The binder in this study, an antibody Fv, covered a patch of SH2 domain-containing protein 1A made of neighboring strands and the loops around them. The strands offered exposed backbone and a mix of aromatic and charged side chains, while the loops were rich in methionine, proline and glycine. All structures and outcomes here were computed, and none was measured.

Target sequence: MEKVSVYHGNISREMGEKLLSDAGKDGSYLLRDSETMPGMYCLCVLHKNLVYTYRVHQTSTGSWTAEAAPGVTRRLFRKVQNLISAYEKPNQGIATHLQHPVERTVTKIV

Starting binder: VH: EVQLVESGGGVVQPGGSLRLSCAVSGFNFSKAAMHWVRQAPGKGLDWVSLISANGDNIYYADSVKGRFTISRDSSKNSLYLQMNSLRTEDTALYYCAKHNYGQGSSGYRGIGIWGQGTMVTVSS VL: DIQMTQSPSSLSASVGDRVTITCRASQSVEFYLNWYQQKPGKAPKLLIYVANKLQSGVPSRFSGSGSGTDFTLTISSLQPEDFATYYCQQAWNYPYTFGPGTKVDIK

Binder residues carry H: for the heavy chain or L: for the light chain, numbered sequentially along each, and target residues have no prefix. In the starting model, CDR-H3 lay along the target from Leu50 to Tyr54 and beside Glu67 to Pro70, while the light chain met Thr36, Met40, His57 to Ser60, and Arg74. Each design was built on the baseline, the best binder up to that point.

## Design 1: H:52, H:108 and L:28

H:Ser52→Ile, H:Tyr108→Arg and L:Ser28→Thr together greatly weakened predicted binding. H:Tyr108 had rested against Glu67, while the two serines only grazed Pro70 and Ser60. An arginine might seem a natural partner for Glu67, but the variant could not be placed reliably on the target, and no single edit could be blamed. The starting binder remained the baseline.

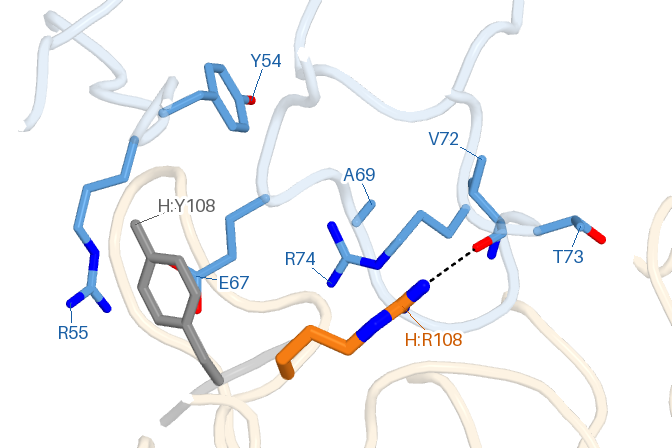
H:Tyr108→Arg near Arg55, Glu67 and Arg74, with the old side chain in gray, the new one in orange and target residues in blue. These views use one predicted model apiece and draw its polar contacts as dashes; the text counts only contacts that most of the models share.

## Design 2: H:101, H:104 and H:108

The variant with H:Tyr101→Trp, H:Gly104→Tyr and H:Tyr108→Ser was predicted to perform better than the baseline. H:Tyr101 had made no consistent contact, whereas the tryptophan lay across Glu67, Ala68, Ala69 and Pro70. H:Gly104 had only brushed the strand, but the tyrosine packed against Leu50 and Tyr52 and formed a backbone-to-backbone hydrogen bond with Thr53. H:Ser108 traded the old ring's packing on Glu67 for a hydrogen bond from its own backbone.

The new aromatic rings plausibly buried more nonpolar surface, although the credit could not be divided. All three edits were carried forward.

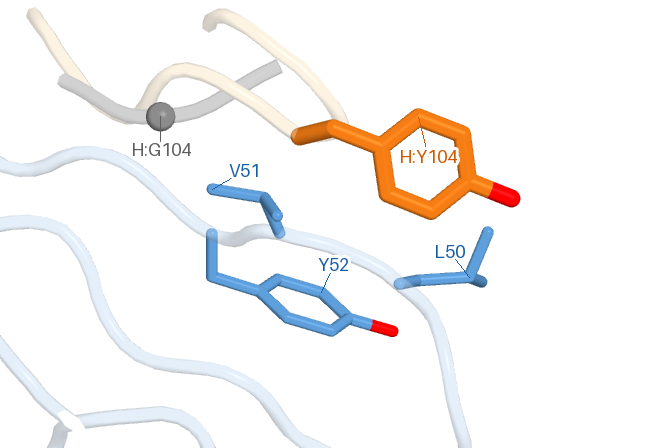
H:Gly104→Tyr beside Leu50, Val51 and Tyr52, with the old binder laid onto the new pose.

## Design 3: L:32

In the model, the L:Tyr32→Arg variant probably bound far less strongly. The tyrosine in CDR-L1 had hydrogen-bonded to His57 and packed on Glu67, and with arginine no dependable pose emerged. A flexible, charged chain may have been a poor substitute for a flat ring, particularly near the target's own Arg74. The tyrosine stayed.

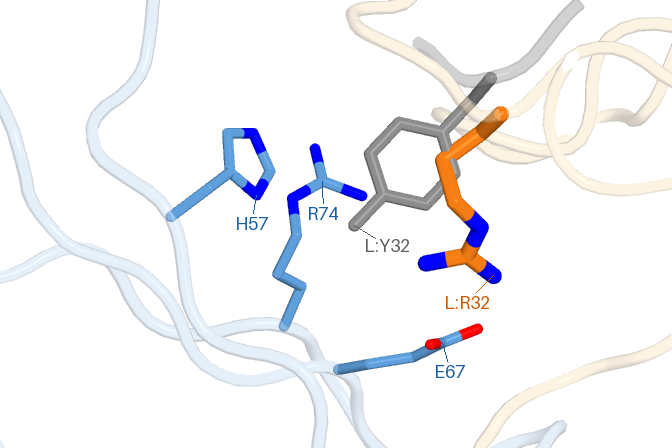
L:Tyr32→Arg with His57, Glu67 and Arg74.

## Design 4: H:33, H:105 and L:53

With H:Ala33→Met, H:Ser105→Thr and L:Lys53→Asp, predicted association was disfavored relative to the baseline. The methionine touched Gly71 as well as Pro70, and the threonine turned a glancing contact into packing on Thr53 and Arg55. The aspartate lost the lysine's hold on Thr36 and Met37.

Meanwhile, H:Leu50 and H:His99 came off Pro70, and H:Trp101 came off Ala68. The larger methionine may have crowded these neighbors, but it was not tested alone. None of the edits was kept.

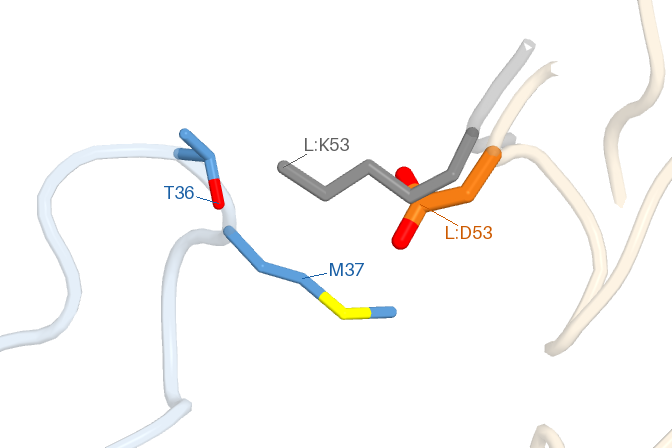
L:Lys53→Asp with Thr36 and Met37.

## Design 5: L:49

Predicted affinity was severely compromised by L:Tyr49→Gln. This framework tyrosine had only skimmed Arg55, and the glutamine made no lasting contact. The larger changes lay elsewhere: H:Tyr104 left Leu50, and both H:Tyr104 and H:Ser106 lost their backbone pairing with Thr53. New hydrogen bonds to Thr73 and Arg74 did not compensate. The ring may have supported CDR-H3 from within the antibody, and it was retained.

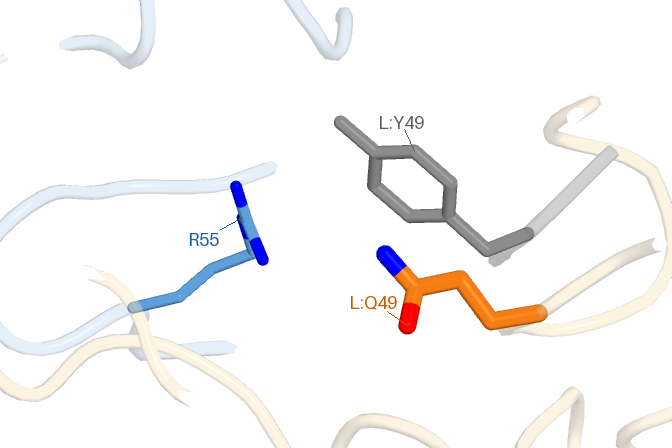
L:Tyr49→Gln with Arg55.

## Design 6: H:105, H:106 and L:91

Computed binding strength with H:Ser105→Thr, H:Ser106→Ala and L:Ala91→Asp seemed level with the baseline. Position H:105 lost its faint contact with Thr53. H:Ala106 gave up the serine's hydrogen bonds to Thr53 but still packed on Tyr54, adding packing and a backbone hydrogen bond to Arg55. L:Asp91 bonded through its backbone to Arg74, which the alanine had scarcely reached. Gains and losses may have canceled, and the baseline was unchanged.

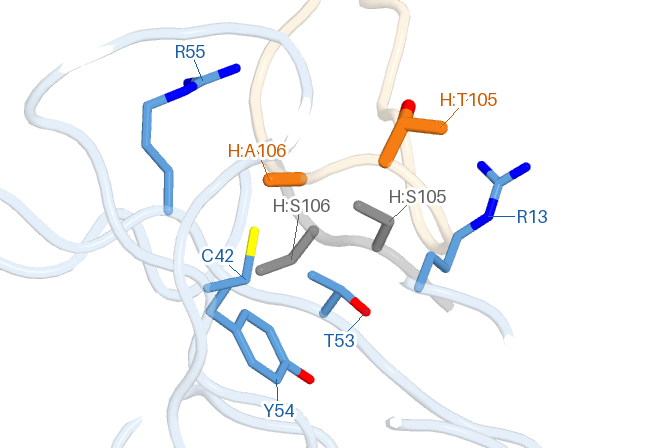
H:Ser106→Ala and H:Ser105→Thr near Thr53, Tyr54 and Arg55, with the old binder laid onto the new pose.

## Design 7: L:53

L:Lys53→Thr strengthened predicted binding. The lysine in CDR-L2 had hydrogen-bonded to Thr36 and packed on Thr36 and Met37, while the threonine made no stable contact. Instead, neighboring L:Asn52 bonded to the Thr36 backbone and packed on Met37. L:Trp92 also gained His57, although H:Ser106 lost one hydrogen bond to Thr53.

The shorter side chain may have let the loop settle, and it removed a positive charge that had sat near Arg55 in the starting model. Aspartate had also removed that charge in design 4, but its companion edits obscured the effect. The threonine joined the baseline.

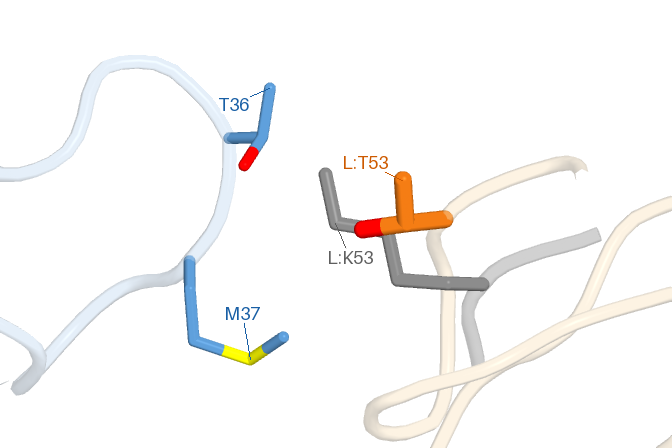
L:Lys53→Thr with Thr36 and Met37.

## Design 8: H:107, H:108 and L:94

The variant carrying H:Gly107→Ser, H:Ser108→Gly and L:Tyr94→Asn was predicted to perform far worse than the baseline. Position H:107 remained marginal, and H:Gly108 kept the backbone hydrogen bond to Glu67 but lost the one to Arg55. L:Tyr94 had packed on Gly71 and bonded to its backbone, whereas the shorter asparagine hardly reached it. H:Trp101 also slipped off Glu67. Moving a glycine could have reshaped CDR-H3, but the loss of the tyrosine was an equally plausible cause. All three edits were dropped.

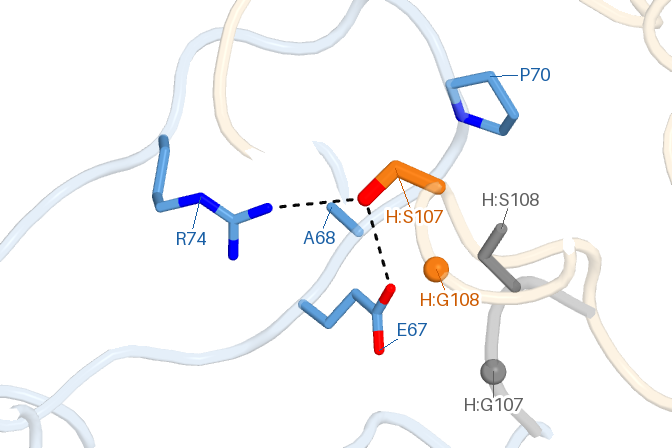
H:Gly107→Ser and H:Ser108→Gly near Glu67, Ala68, Pro70 and Arg74, with the old binder laid onto the new pose.

## Design 9: H:106

As modelled, the H:Ser106→Gln variant probably bound more strongly. Like the serine, the glutamine paired with the Thr53 backbone and packed on Tyr54, and the only addition was L:Phe31 touching Gly39. The longer side chain may have covered Tyr54 more fully, but the contacts did not clearly explain the gain. This became the new baseline.

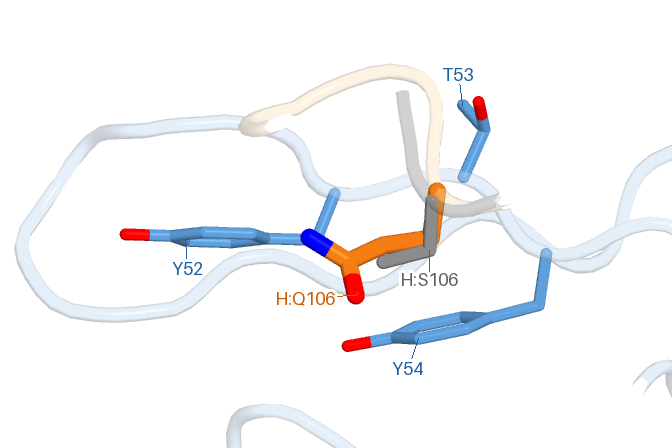
H:Ser106→Gln beside Tyr52, Thr53 and Tyr54.

## Design 10: L:31

For the binder carrying L:Phe31→Arg, predicted association was strongly disfavored. The phenylalanine had nestled among Met37, Gly39, Met40 and His57. Arginine kept only Met40 and added a hydrogen bond to the Pro38 backbone. L:Asn52 lost Thr36 and Met37, and H:Arg109 came close to the like-charged Arg55. This largely nonpolar patch appeared to suit a ring better than a charge, so the phenylalanine stayed.

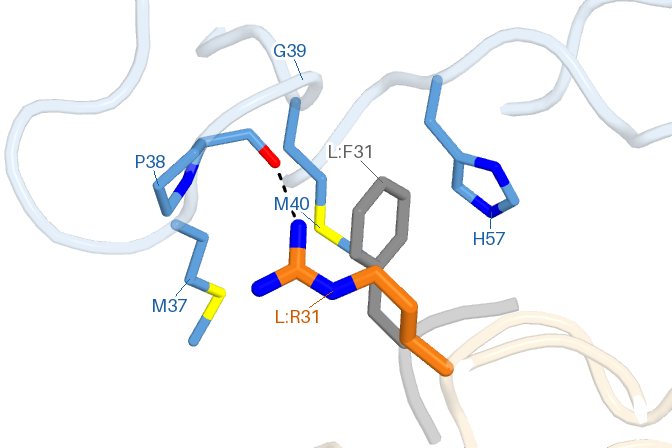
L:Phe31→Arg with Met37, Pro38, Gly39, Met40 and His57.

## Design 11: L:32

Predicted affinity was compromised by L:Tyr32→Leu. The tyrosine had bonded to His57 and packed on both His57 and Glu67, while leucine only brushed Glu67 and Arg74. L:Glu30 picked up a hydrogen bond to His57 but lost its packing on Ser60, and L:Asn93 lost its bond to Arg74. Together with design 3, this suggested that the site preferred a ring with a polar tip to either charge or plain hydrophobic bulk. The edit was discarded.

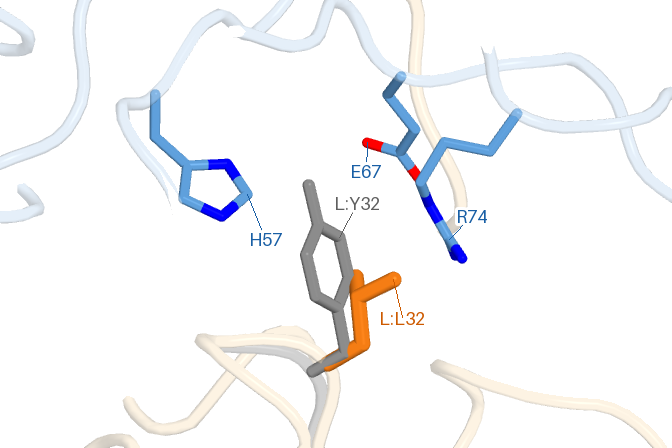
L:Tyr32→Leu with His57, Glu67 and Arg74.

## Design 12: H:108

Computed binding strength with H:Ser108→Gln seemed lower than for the baseline. The serine's backbone had hydrogen-bonded to Arg55 and Glu67, but the glutamine only grazed those two and Arg74. H:Trp101 lost Ala68 and H:Leu50 lost Pro70, while H:Tyr59 gained bonds to Thr73. The longer side chain may have pushed the loop's backbone out of position. Serine was kept.

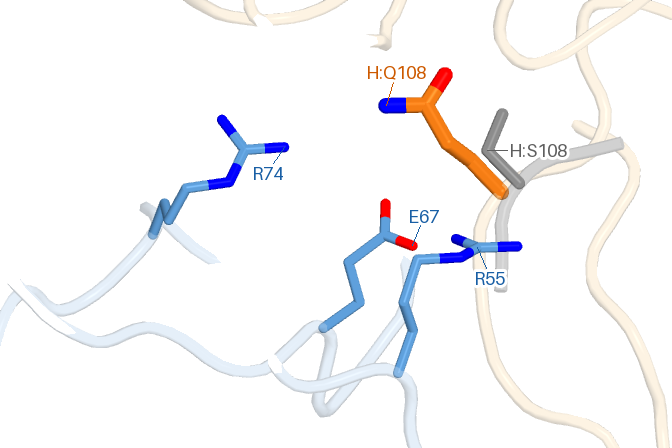
H:Ser108→Gln with Arg55, Glu67 and Arg74.

## Design 13: H:33, H:99 and L:31

H:Ala33→Tyr, H:His99→Met and L:Phe31→Ser together sharply weakened predicted binding. The original heavy-chain pair had both packed on Pro70, and the phenylalanine had covered the loop around Met40. The variant yielded no trustworthy pose, so its contacts could not be read. Disturbing two separate packing sites may have been too much, though no edit was isolated. The baseline stood.

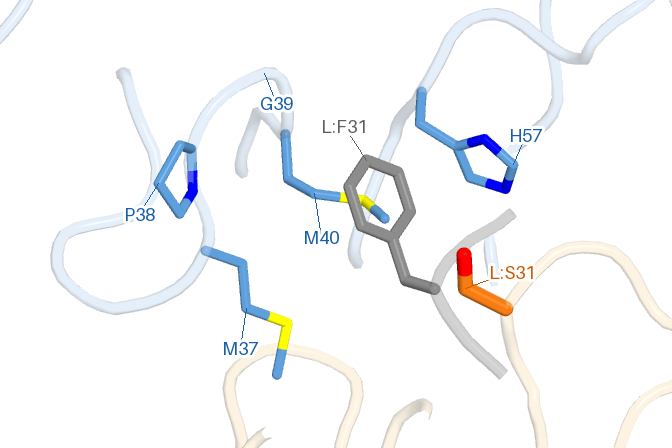
L:Phe31→Ser with Met37, Pro38, Gly39, Met40 and His57.

## Design 14: H:108

The H:Ser108→Thr variant was predicted to perform far worse than the baseline. Just one extra methyl group cost both backbone hydrogen bonds, leaving only light contact with Arg55 and Glu67. H:Trp101 also lost Glu67, and H:Tyr104 lost its pairing with Thr53. Threonine branches right beside the backbone, which may explain why it disturbed the loop more than the longer glutamine did. It was not adopted.

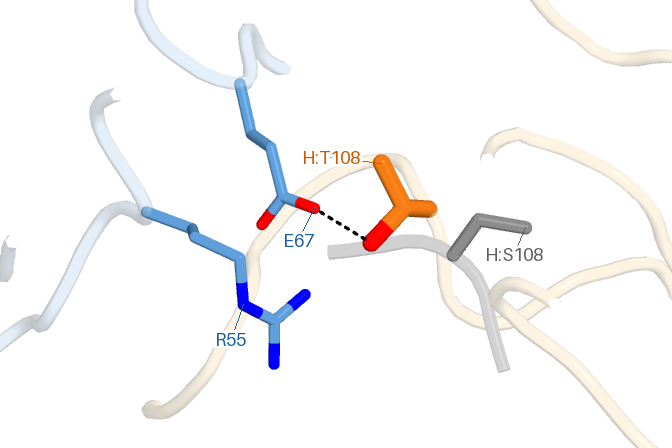
H:Ser108→Thr with Arg55 and Glu67.

## What the target wants

The best binder overall was design 9, with a confidently modelled interface and far better predicted binding than the start. It carried H:Tyr101→Trp, H:Gly104→Tyr, H:Ser106→Gln, H:Tyr108→Ser and L:Lys53→Thr.

Final binder: VH: EVQLVESGGGVVQPGGSLRLSCAVSGFNFSKAAMHWVRQAPGKGLDWVSLISANGDNIYYADSVKGRFTISRDSSKNSLYLQMNSLRTEDTALYYCAKHNWGQYSQGSRGIGIWGQGTMVTVSS VL: DIQMTQSPSSLSASVGDRVTITCRASQSVEFYLNWYQQKPGKAPKLLIYVANTLQSGVPSRFSGSGSGTDFTLTISSLQPEDFATYYCQQAWNYPYTFGPGTKVDIK

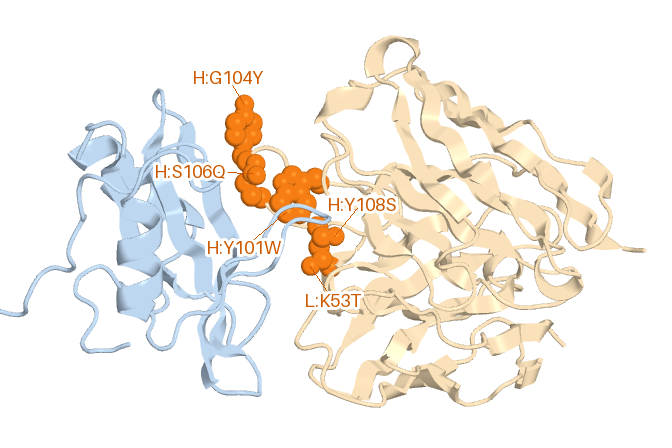
The whole final complex, with the target in pale blue, the binder in pale orange and the side chains that differ from the start as orange spheres.

The predictions favored a CDR-H3 that paired its backbone with Thr53 and carried aromatic rings: H:Trp101 over Glu67 to Pro70, and H:Tyr104 against Leu50 and Tyr52. They preferred glutamine at H:106 beside Tyr54, and a small, unbranched serine at H:108, whose backbone reached Arg55 and Glu67. H:Ala33 and H:His99 packed on Pro70, and H:Tyr59 and L:Tyr94 held Gly71, though none of these was tested alone.

On the light chain, the predictions favored phenylalanine at L:31 for the methionine-rich loop, tyrosine at L:32 for His57 and Glu67, a supporting tyrosine at L:49, and threonine over lysine at L:53. They argued against arginine at L:31 or L:32, leucine at L:32, glutamine at L:49, and glutamine or threonine at H:108. Designs that loosened the packing around Pro70 were also disfavored, even when they gained hydrogen bonds elsewhere.